# Fitting an antibody to a bacterial helix-turn-helix protein

This site on a bacterial helix-turn-helix protein poses a mixed chemical problem. One stretch carries carboxylates, which need polar partners if they are to give up their water, interspersed with hydrophobic side chains. A neighbouring loop offers a proline ring and exposed backbone. An antibody Fv must accommodate both surfaces at once. Every structure and outcome here is computed, and none is measured.

Target sequence: MLISHIGDLIKKSPYKREYIQDYMGVSRNTLSSWCSGKHSPKMEDAHKLADLLEVSIDDLYTYKREE

Starting Fv: VH: QVQLVQSGAEVKKPGASVKVSCKASGYTFTSYFIHWVRQAPGQGLEWMGRISPDTGITKYAPRLQDRVTMTRDTSTSTVYMELSSLRSEDTAVYYCARNDLFEGLDYWGQGTTVTVSS VL: DVVMTQSPLSLPVTLGQPASISCKSSQSLDDYFSYKPVHWFQQRPGQSPRRLIYKASERASGVPDRFSGSGSGTDFTLKISRVEAEDVGVYYCMQRGPDLSTFGQGTRLEIK

Folding the sequences together gives this model.
């Protein structure tokens, strides 16, 4: 099970969400789906987002085994 | 505790290259970007660029992008800054600093003096 | 690119008196940012810079409460309510951007 931290990281960052949408070239709905974990960014977008926020790729998600 | 420990002072001739190291400890090395900042004698701080220790992806100040290269070695938790085609105006103290997403450049290395003279 | 302009560049102050340092950005940060990524650093003689203020107004850990920061839009201010001898040094503002970071020129504070 993949737990998204993107929403929390964006909230902590200085960037407005609409700036991140413009920077990433994605819609509001796409960004919201990344924040909620409903959908994941492709690897290229994940790297671009982590670079903008100056965090590790691994900080975007936690993988948890389902028990 | 967080520490950034840099390599020792260097004396170089014009046209040479210098490679400064910055060894990190006390935190997860790949989780924080490292920025490089230099300070010529009697001058202010000049941002040089930054590197992701996780991916190796860099951004450089436009004035320096043709001469600066930043790399890292995750096995030793070390970041490197190499400046080529040295000129006398590159004489400076070079700092590495850790960027915290929330708090900015929160920890700084001790600085490395590079002297470029003929 | 954003340019950060500090004033004054030299600030002689009598011990115990207040000090104020201005930093102005060449463009407003409000369109891009939810909060101001403007930070202040102190560099004592012979030392590495140390962070004083982050996010324009938040004191870093271990920084005395006589230091305060404020500002919005293009205008930012660092204040020292009562200057002490240990405050001698150079103060820098810095703005962090998505691509580049920029320092002000520095303000040298000294006791007169």
């Amino acid at each position: 099970m993949l737990i998204s931290h993107i929403g929390d990281l964006i909230k902590k960052s200085p960037y407005k969400r609409e700036y991140i949408q413009d920077y990433m070239g994605v819609s509001r709905n796409t960004l919201s789906s990344w924040c909620s974990g409903k959908h994941s960014p492709k690897m290229e977008d994940a790297h671009k987002l982590a670079d903008l926020l100056e965090v590790s790729i691994d900080d975007l998600y936690t993988y948890k085994r389902e028990e | 505790q967080v520490q950034l420990v840099q390599s020792g002072a260097e004396v170089k001739k014009p046209g040479a290259s210098v490679k400064v190291s910055c060894k990190a400890s006390g935190y997860t090395f790949t989780s924080y970007f490292i920025h490089w900042v230099r300070q010529a004698p009697g001058q202010g701080l000049e941002w040089m660029g930054r590197i992701s220790p996780d991916t190796g992806i860099t951004k450089y100040a436009p004035r320096l992008q043709d001469r600066v290269t930043m790399t890292r070695d995750t096995s030793t938790s070390t970041v490197y800054m190499e400046l080529s085609s040295l000129r006398s105006e590159d004489t400076a103290v070079y700092y590495c600093a850790r960027n915290d997403l929330f708090e900015g450049l929160d920890y700084w290395g001790q600085g490395t003096t590079v002297t470029v003279s003929s | 690119d954003v340019v950060m302009t500090q004033s004054p560049l030299s600030l002689p102050v009598t011990l115990g008196q207040p000090a104020s340092i201005s930093c102005k950005s060449s463009q407003s940060l409000d369109d891009y940012f939810s909060y101001k990524p403007v930070h202040w650093f102190q560099q004592r003689p012979g030392q590495s810079p140390r962070r004083l203020i982050y996010k324009a107004s938040e004191r870093a850990s271990g920084v005395p409460d006589r230091f305060s920061g404020s500002g919005s839009g293009t205008d930012f201010t660092l204040k020292i309510s009562r200057v002490e001898a240990e405050d001698v040094g150079v103060y820098y503002c810095m703005q962090r951007g998505p691509d580049l970071s920029t320092f002000g020129q520095g303000t040298r504070l000294e006791i007169k």

The prefixes H: and L: mark the antibody's heavy and light chains, each numbered sequentially; unprefixed residues belong to the target. Each candidate is made from, and compared with, the best design so far, called the parent.

## The acidic stretch and the Pro14 loop

Candidate 1 combines H:Arg50Leu, H:Asp54Ile and L:Tyr35Leu. In the parent, H:Arg50 forms a salt bridge with Asp51, while H:Asp54 touches Ser56 and hydrogen-bonds to the Ile57 backbone. L:Tyr35 bonds to the Lys12 backbone and covers Ser13 and Pro14. Do these replacements compromise binding?

Prediction: Yes, modelled binding weakens. H:Leu50 has no lasting partner, H:Ile54 keeps only Ser56, and L:Leu35 engages only Pro14. H:His35 also loses its hydrogen bond to Glu54. Removing polar groups is the likely cost, though no replacement can be singled out.

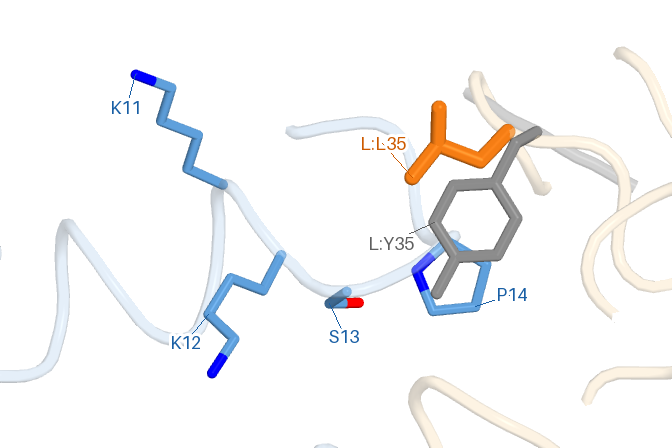
L:Tyr35Leu beside Lys12, Ser13 and Pro14, with the old side chain gray, the new one orange and target residues blue. These views use one predicted model apiece and draw its polar contacts as dashes; the text follows the consensus of the predictions, so the two can differ.

Candidate 2 makes H:Leu101Gln in CDR-H3, where leucine rests against Ser13 and Leu53. Would dropping it mean missing a better binder?

Prediction: No, expected binding is about the same. Glutamine hydrogen-bonds to the Leu53 backbone and touches Val55, apparently a fair exchange for leucine's packing. The parent stays.

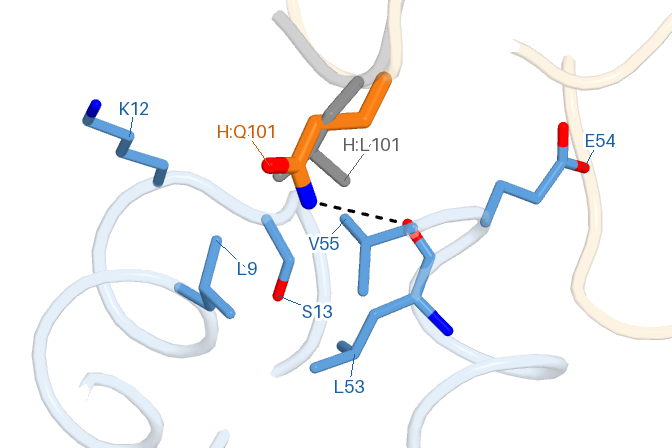
H:Leu101Gln near Ser13, Leu53 and Val55.

Candidate 3 carries H:Ser31Thr, H:Phe33Leu and H:Asp54Tyr. H:Ser31 only grazes Glu54, Val55, Ser56 and Asp59. H:Phe33 lies across Asp51, Glu54 and Val55, and H:Asp54 meets Ser56 and Ile57. Does this undermine what the parent does well?

Prediction: Yes, severely. No reliable bound arrangement emerges, so there are no new contacts to explain the loss.

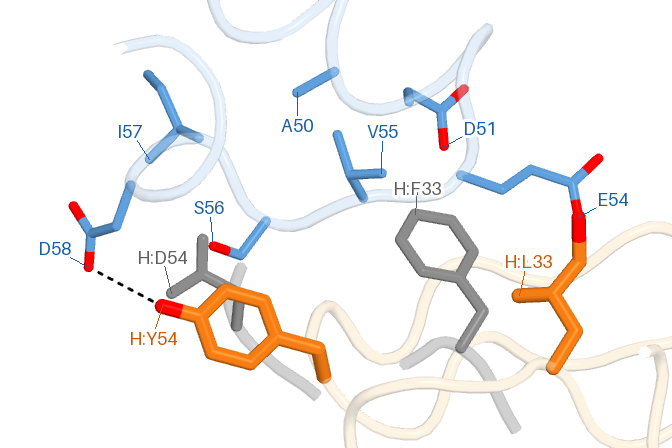
H:Asp54Tyr and H:Phe33Leu with Asp51, Glu54, Val55 and Ser56.

Candidate 4 joins H:Leu101Phe, L:Phe33Glu and L:Tyr35Thr. H:Leu101 touches Ser13 and Leu53, L:Phe33 covers Pro14 and Tyr15, and L:Tyr35 spans Lys12 to Pro14. Is binding compromised?

Prediction: No, it roughly matches the parent, which is retained. H:Phe101 additionally reaches Leu9, Lys12 and Val55, and L:Glu33 bonds backbone to backbone with Pro14. However, L:Thr35 scarcely reaches Pro14, and L:Tyr32 and L:Ser34 lose their backbone bonds. Heavy-chain gains may offset light-chain losses.

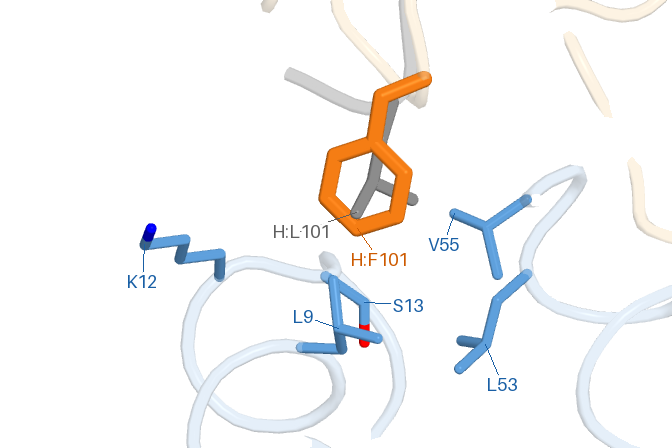
H:Leu101Phe among Leu9, Lys12, Ser13, Leu53 and Val55.

## The surface around Glu54 and Asp59

Candidate 5 makes H:Ser31Lys in CDR-H1, where serine skims the surface from Glu54 to Asp59. Would leaving it out mean missing a better binder?

Prediction: Yes, keep it; computed binding improves. Lysine forms a salt bridge with Asp59, probably because its long, positive side chain reaches a carboxylate that serine hardly can. This candidate becomes the parent.

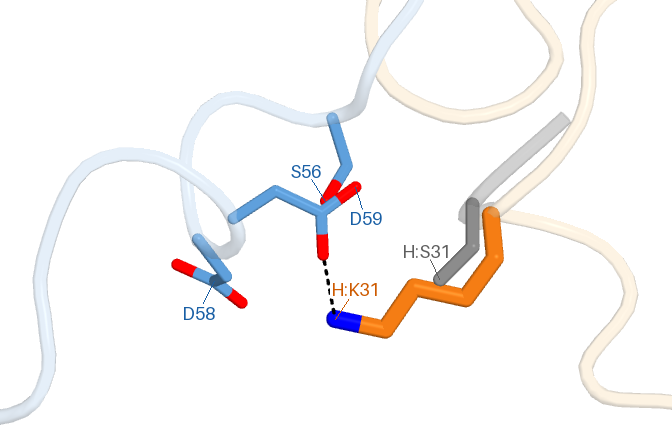
H:Ser31Lys near Ser56, Asp58 and Asp59.

Candidate 6 pairs H:Phe33Arg with L:Tyr35Asn. The heavy-chain ring covers Asp51, Glu54 and Val55, and the light-chain ring runs along Lys12 to Pro14. Does the pair undermine the parent's fit?

Prediction: Yes, by a wide margin. Arginine forms salt bridges with Asp51 and Glu54 but leaves Val55, and L:Asn35 keeps only Pro14. H:His35 and H:Asp54 lose their hydrogen bonds. Complementary charge seemingly cannot repay the disruption around it.

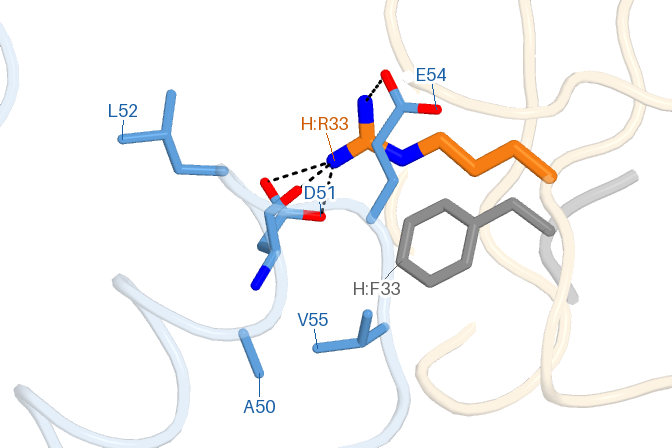
H:Phe33Arg beside Asp51, Glu54 and Val55.

Candidate 7 combines L:Ser34Asn and L:Arg96Gly. The serine shares a backbone hydrogen bond with Pro14, while the CDR-L3 arginine lies against Glu54 and pairs with its charge. Do they compromise binding?

Prediction: Yes, modelled binding falls sharply. L:Asn34 keeps the backbone bond and adds contacts with Tyr15 and Lys16, but glycine offers Glu54 nothing. Losing arginine is the likelier cause, although it is not tested alone.

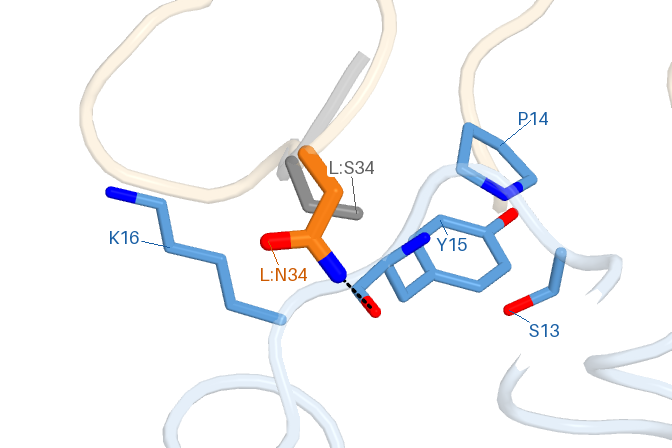
L:Ser34Asn alongside Pro14, Tyr15 and Lys16.

Candidate 8 carries H:Phe33Asn, H:Asp54Val and L:Tyr32Trp. H:Phe33 covers Asp51, Glu54 and Val55, and H:Asp54 meets Ser56 and Ile57. L:Tyr32 leans on Tyr19 and bonds through its backbone to Lys16. Would discarding this set mean missing a better binder?

Prediction: No, drop it; expected binding declines. Tryptophan preserves tyrosine's contacts, but H:Asn33 retains only Glu54 and H:Val54 only Ser56. That pattern suggests the cost lies mainly in the heavy chain.

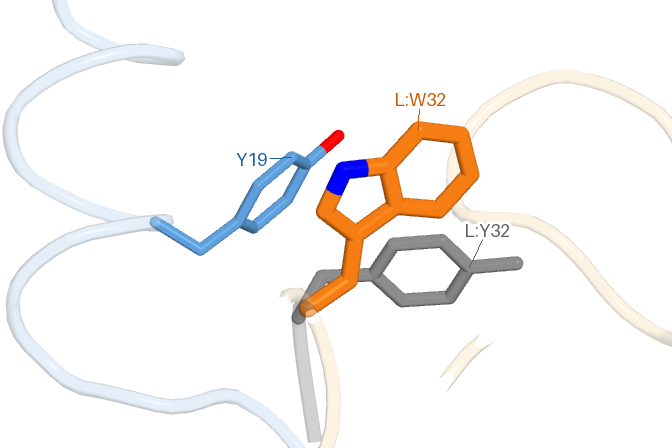
L:Tyr32Trp next to Tyr19.

## CDR-H3, CDR-L1 and their neighbours

Candidate 9 pairs H:Leu101Gln with L:Asp31Glu. The leucine sits against Ser13 and Leu53, and the aspartate just brushes Lys16. Does this undermine the parent's strengths?

Prediction: No, it builds on them, and both replacements carry forward. H:Gln101 hydrogen-bonds to Lys12 and touches Val55, while H:Phe102 gains packing against Pro14 and Leu53. L:Glu31 remains marginal to Lys16. CDR-H3 may be seated better, but the same glutamine made little difference in an earlier parent, so it cannot take sole credit.

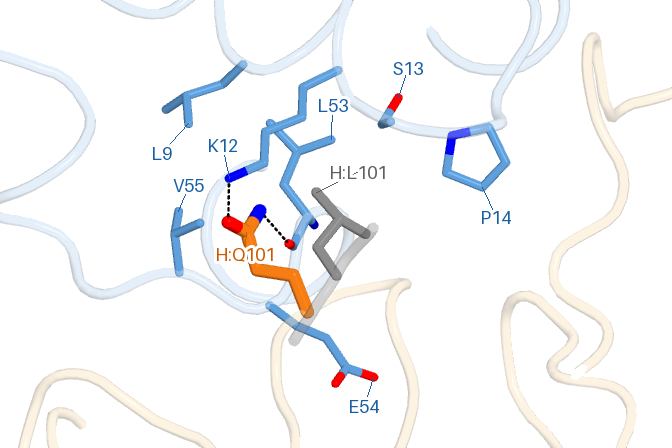
H:Leu101Gln among Lys12, Pro14, Leu53 and Val55.

Candidate 10 joins H:Asp106Ala, L:Phe33Leu and L:Ser34Asn. H:Asp106 has no lasting target contact, L:Phe33 covers Pro14 and Tyr15, and L:Ser34 bonds to the Pro14 backbone. Does the combination compromise binding?

Prediction: No, computed binding is about level, and the parent stays. H:Ala106 remains uninvolved, leucine covers the same residues as phenylalanine, and asparagine adds packing against Lys16. An aromatic ring appears dispensable at L:33.

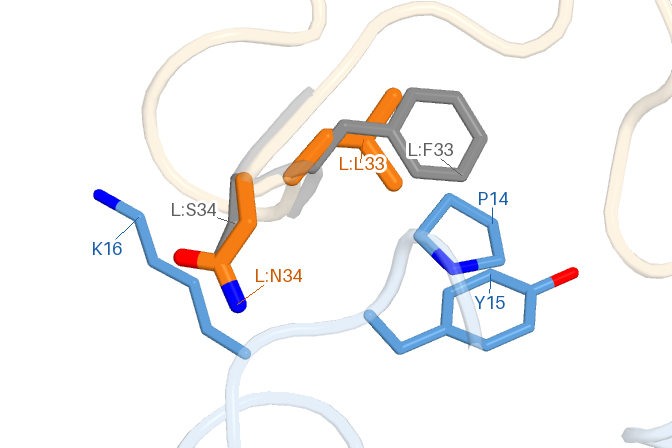
L:Phe33Leu and L:Ser34Asn beside Pro14, Tyr15 and Lys16.

Candidate 11 combines H:Asp100Glu, at a position with no persistent target partner, with L:Phe33Leu and L:Ser34Asn, where the parent holds Pro14 and Tyr15. Would skipping it mean missing a better binder?

Prediction: No, it is expected to bind about as well, so nothing carries forward. H:Glu100 finds no partner either, and the light-chain pair preserves the parent's contacts. Extra packing by H:Thr55 and H:Phe102 brings no evident benefit.

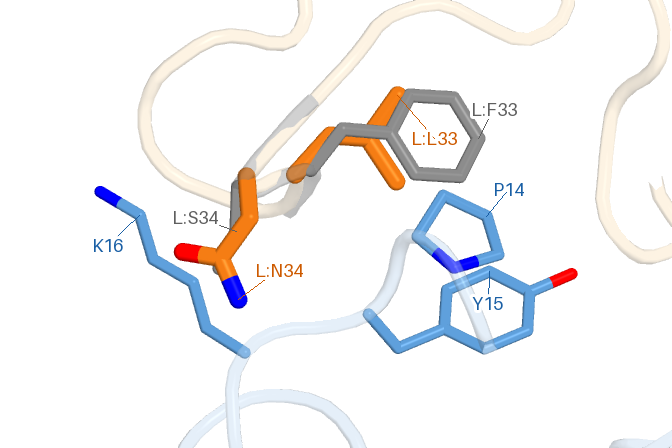
L:Phe33Leu and L:Ser34Asn along the loop from Pro14 to Lys16.

Candidate 12 makes H:His35Trp in CDR-H1, where histidine hydrogen-bonds to Glu54. Does it undermine the parent's hold?

Prediction: Yes, modelled binding suffers. Tryptophan still bonds to Glu54, but H:Phe102 leaves Pro14 and Leu53, and H:Asp54 comes close to the like charge of Asp58. The bulkier ring probably shifts the surrounding interface.

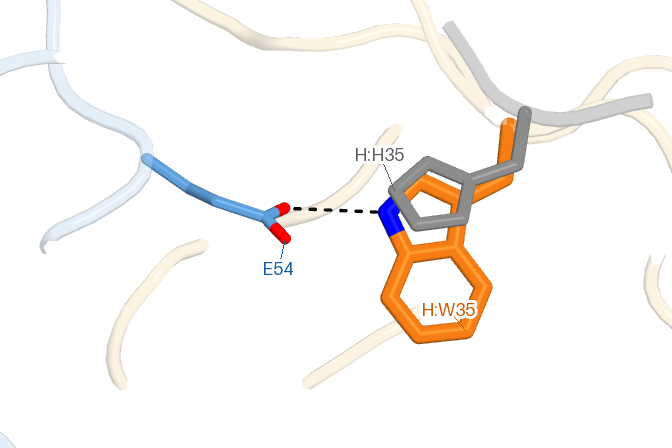
H:His35Trp next to Glu54.

Candidate 13 carries H:Asp106Ala, L:Ser34Asn and L:Lys36Pro. Of the original residues, only L:Ser34 consistently meets the target, through its backbone bond to Pro14. Is binding compromised?

Prediction: No, it is a computed improvement and becomes the parent. L:Asn34 adds packing against Lys16, while the alanine and proline make no lasting contact. Elsewhere, H:Lys59 hydrogen-bonds to Tyr23, H:Gln101 bonds to Asp59, and L:Tyr35 settles against Lys12. Proline may steady CDR-L1, since the other two replacements brought no gain in candidate 10. That candidate also contained L:Phe33Leu, however, so the comparison is imperfect.

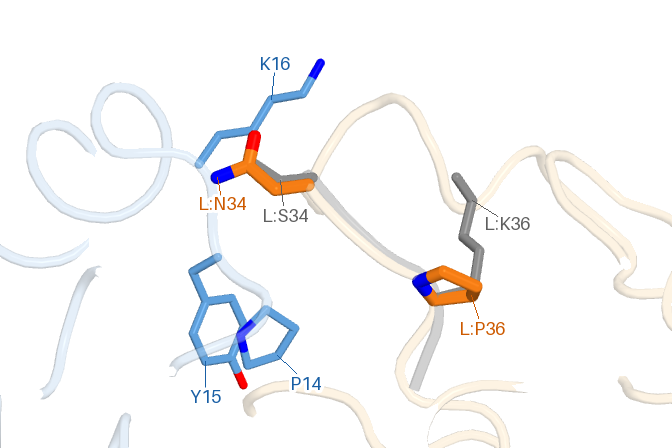
L:Ser34Asn and L:Lys36Pro with Pro14, Tyr15 and Lys16.

## The partners of Asp51, Glu54 and Pro14

Candidate 14 pairs H:Phe33Ile with H:Arg50Tyr. The phenylalanine spans Asp51, Glu54 and Val55. The arginine now forms salt bridges with both acids and bonds to the Asp51 backbone. Would dropping this pair mean missing a better binder?

Prediction: No, drop it; expected binding declines steeply. Isoleucine touches only Glu54, tyrosine offers Asp51 a hydrogen bond without a charge, and H:His35 releases Glu54. Reduced packing and lost charge pairing plausibly both contribute.

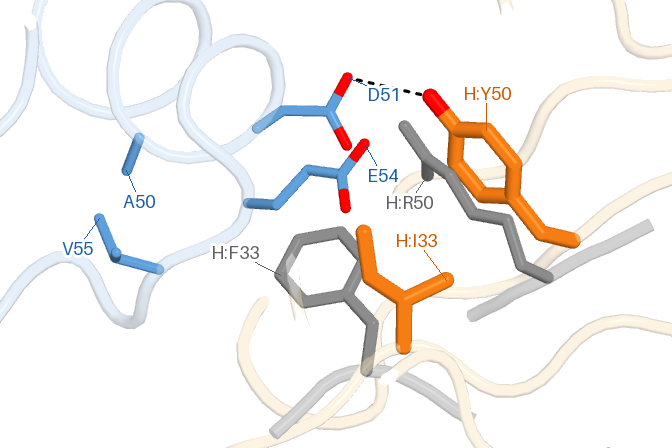
H:Phe33Ile and H:Arg50Tyr near Asp51, Glu54 and Val55.

Candidate 15 makes H:Asn99Ser in CDR-H3, where asparagine hydrogen-bonds to Glu54. Does it undermine what the parent does well?

Prediction: Yes, it does. Serine keeps a bond to Glu54, but H:His35 loses its own, H:Phe33 leaves Val55, and H:Arg50 releases the Asp51 backbone. Reaching a shorter donor may pull the target out of line with its other partners.

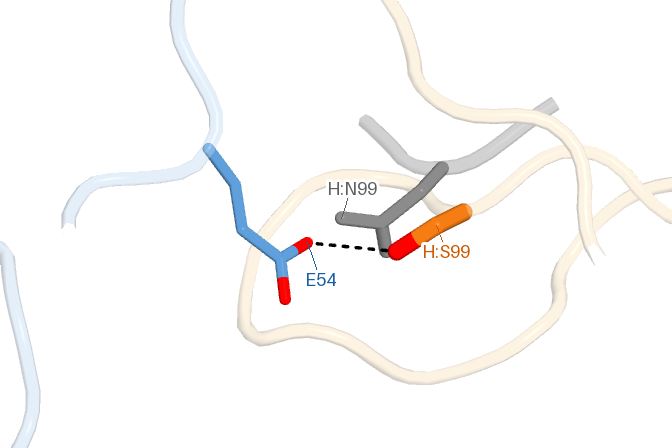
H:Asn99Ser beside Glu54.

Candidate 16 combines H:Phe33Ile, H:Phe102Leu and L:Tyr32His. H:Phe33 covers Asp51, Glu54 and Val55; H:Phe102 touches Lys12, Ser13, Pro14 and Leu53; and L:Tyr32 meets Lys16 and Tyr19. Do these replacements compromise binding?

Prediction: Yes, the modelled loss is large. Histidine preserves tyrosine's contacts, but H:Ile33 keeps only Glu54, and H:Leu102 gives up Pro14 and Leu53. Glu54 also loses its links to H:His35 and H:Arg50. The smaller aliphatic side chains probably cannot fill in for the flat rings.

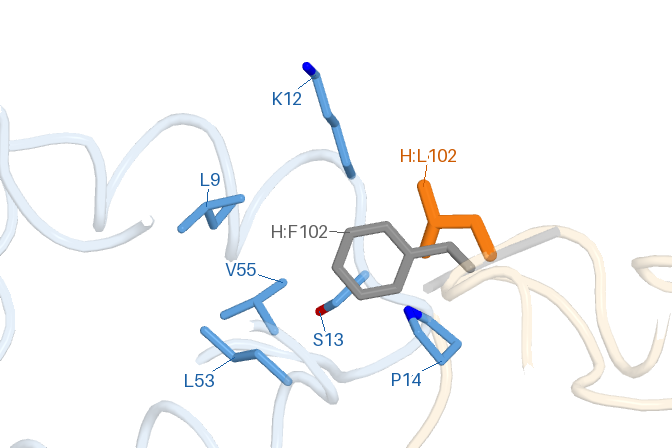
H:Phe102Leu among Lys12, Ser13, Pro14 and Leu53.

Candidate 17 joins L:Asn34Ser with L:Pro37Leu. The asparagine bonds to the Pro14 backbone and touches Lys16, and L:Pro37 rests on Pro14. Would setting it aside mean missing a better binder?

Prediction: No, drop it; computed binding weakens. Both positions still meet Pro14, but serine misses Lys16, and heavy-chain contacts with Asp51, Glu54 and Val55 are disturbed. A reshaped CDR-L1 may alter how the whole Fv sits.

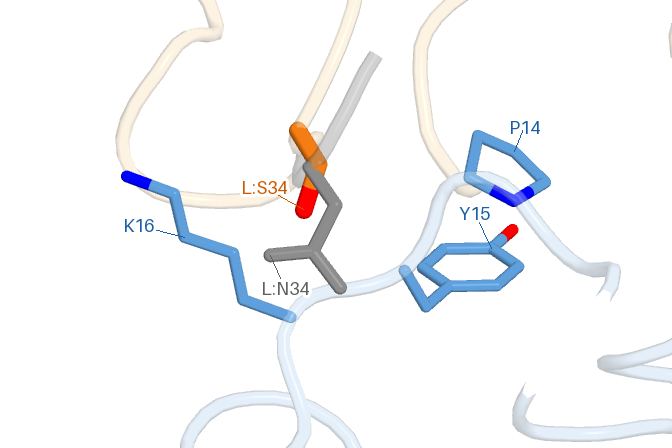
L:Asn34Ser alongside Pro14, Tyr15 and Lys16.

Candidate 18 makes H:Phe33Asn alone, replacing the ring that lies over Asp51, Glu54 and Val55. Does it undermine the parent's fit?

Prediction: Yes, greatly. Asparagine hardly reaches Glu54, which loses its hydrogen bond from H:His35 and its salt bridge with H:Arg50. This isolated replacement suggests that the ring both supplies packing and keeps the polar contacts aligned.

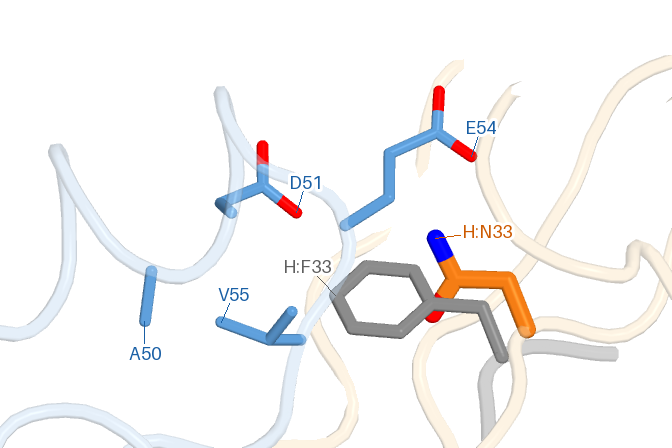
H:Phe33Asn near Asp51, Glu54 and Val55.

## The whole interface

Candidate 13 is the best design overall and is predicted to bind far better than the start. It carries H:Ser31Lys, H:Leu101Gln, H:Asp106Ala, L:Asp31Glu, L:Ser34Asn and L:Lys36Pro.

Final Fv: VH: QVQLVQSGAEVKKPGASVKVSCKASGYTFTKYFIHWVRQAPGQGLEWMGRISPDTGITKYAPRLQDRVTMTRDTSTSTVYMELSSLRSEDTAVYYCARNDQFEGLAYWGQGTTVTVSS VL: DVVMTQSPLSLPVTLGQPASISCKSSQSLDEYFNYPPVHWFQQRPGQSPRRLIYKASERASGVPDRFSGSGSGTDFTLKISRVEAEDVGVYYCMQRGPDLSTFGQGTRLEIK

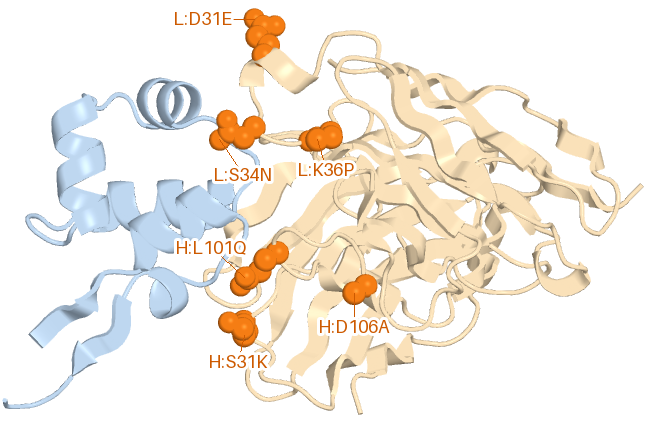
The final complex, with the target pale blue, the binder pale orange and side chains that differ from the start as orange spheres.

On the acidic stretch, the predictions favor phenylalanine at H:33, surrounded by polar partners of suitable length. H:His35 and H:Asn99 hydrogen-bond to Glu54, L:Arg96 lies against it, and H:Arg50 pairs with both Asp51 and Glu54. Further out, they favor lysine at H:31 for Asp59 and retain H:Asp54 against the Ile57 backbone.

At the Pro14 loop, they favor a CDR-L1 that preserves its backbone hydrogen bonds, with L:Tyr35 and L:Pro37 providing packing and H:Phe102 reaching across to Leu53. Proline at L:36 may help hold that shape. There is more freedom at H:101 and L:33, where both polar and hydrophobic residues appear in candidates that match their parents.

The predictions argue against trading the H:33 ring for a charge or a smaller side chain, stripping arginines from the carboxylates, or resizing the donors around Glu54. A replacement can keep its own hydrogen bond and still cost its neighbours their contacts.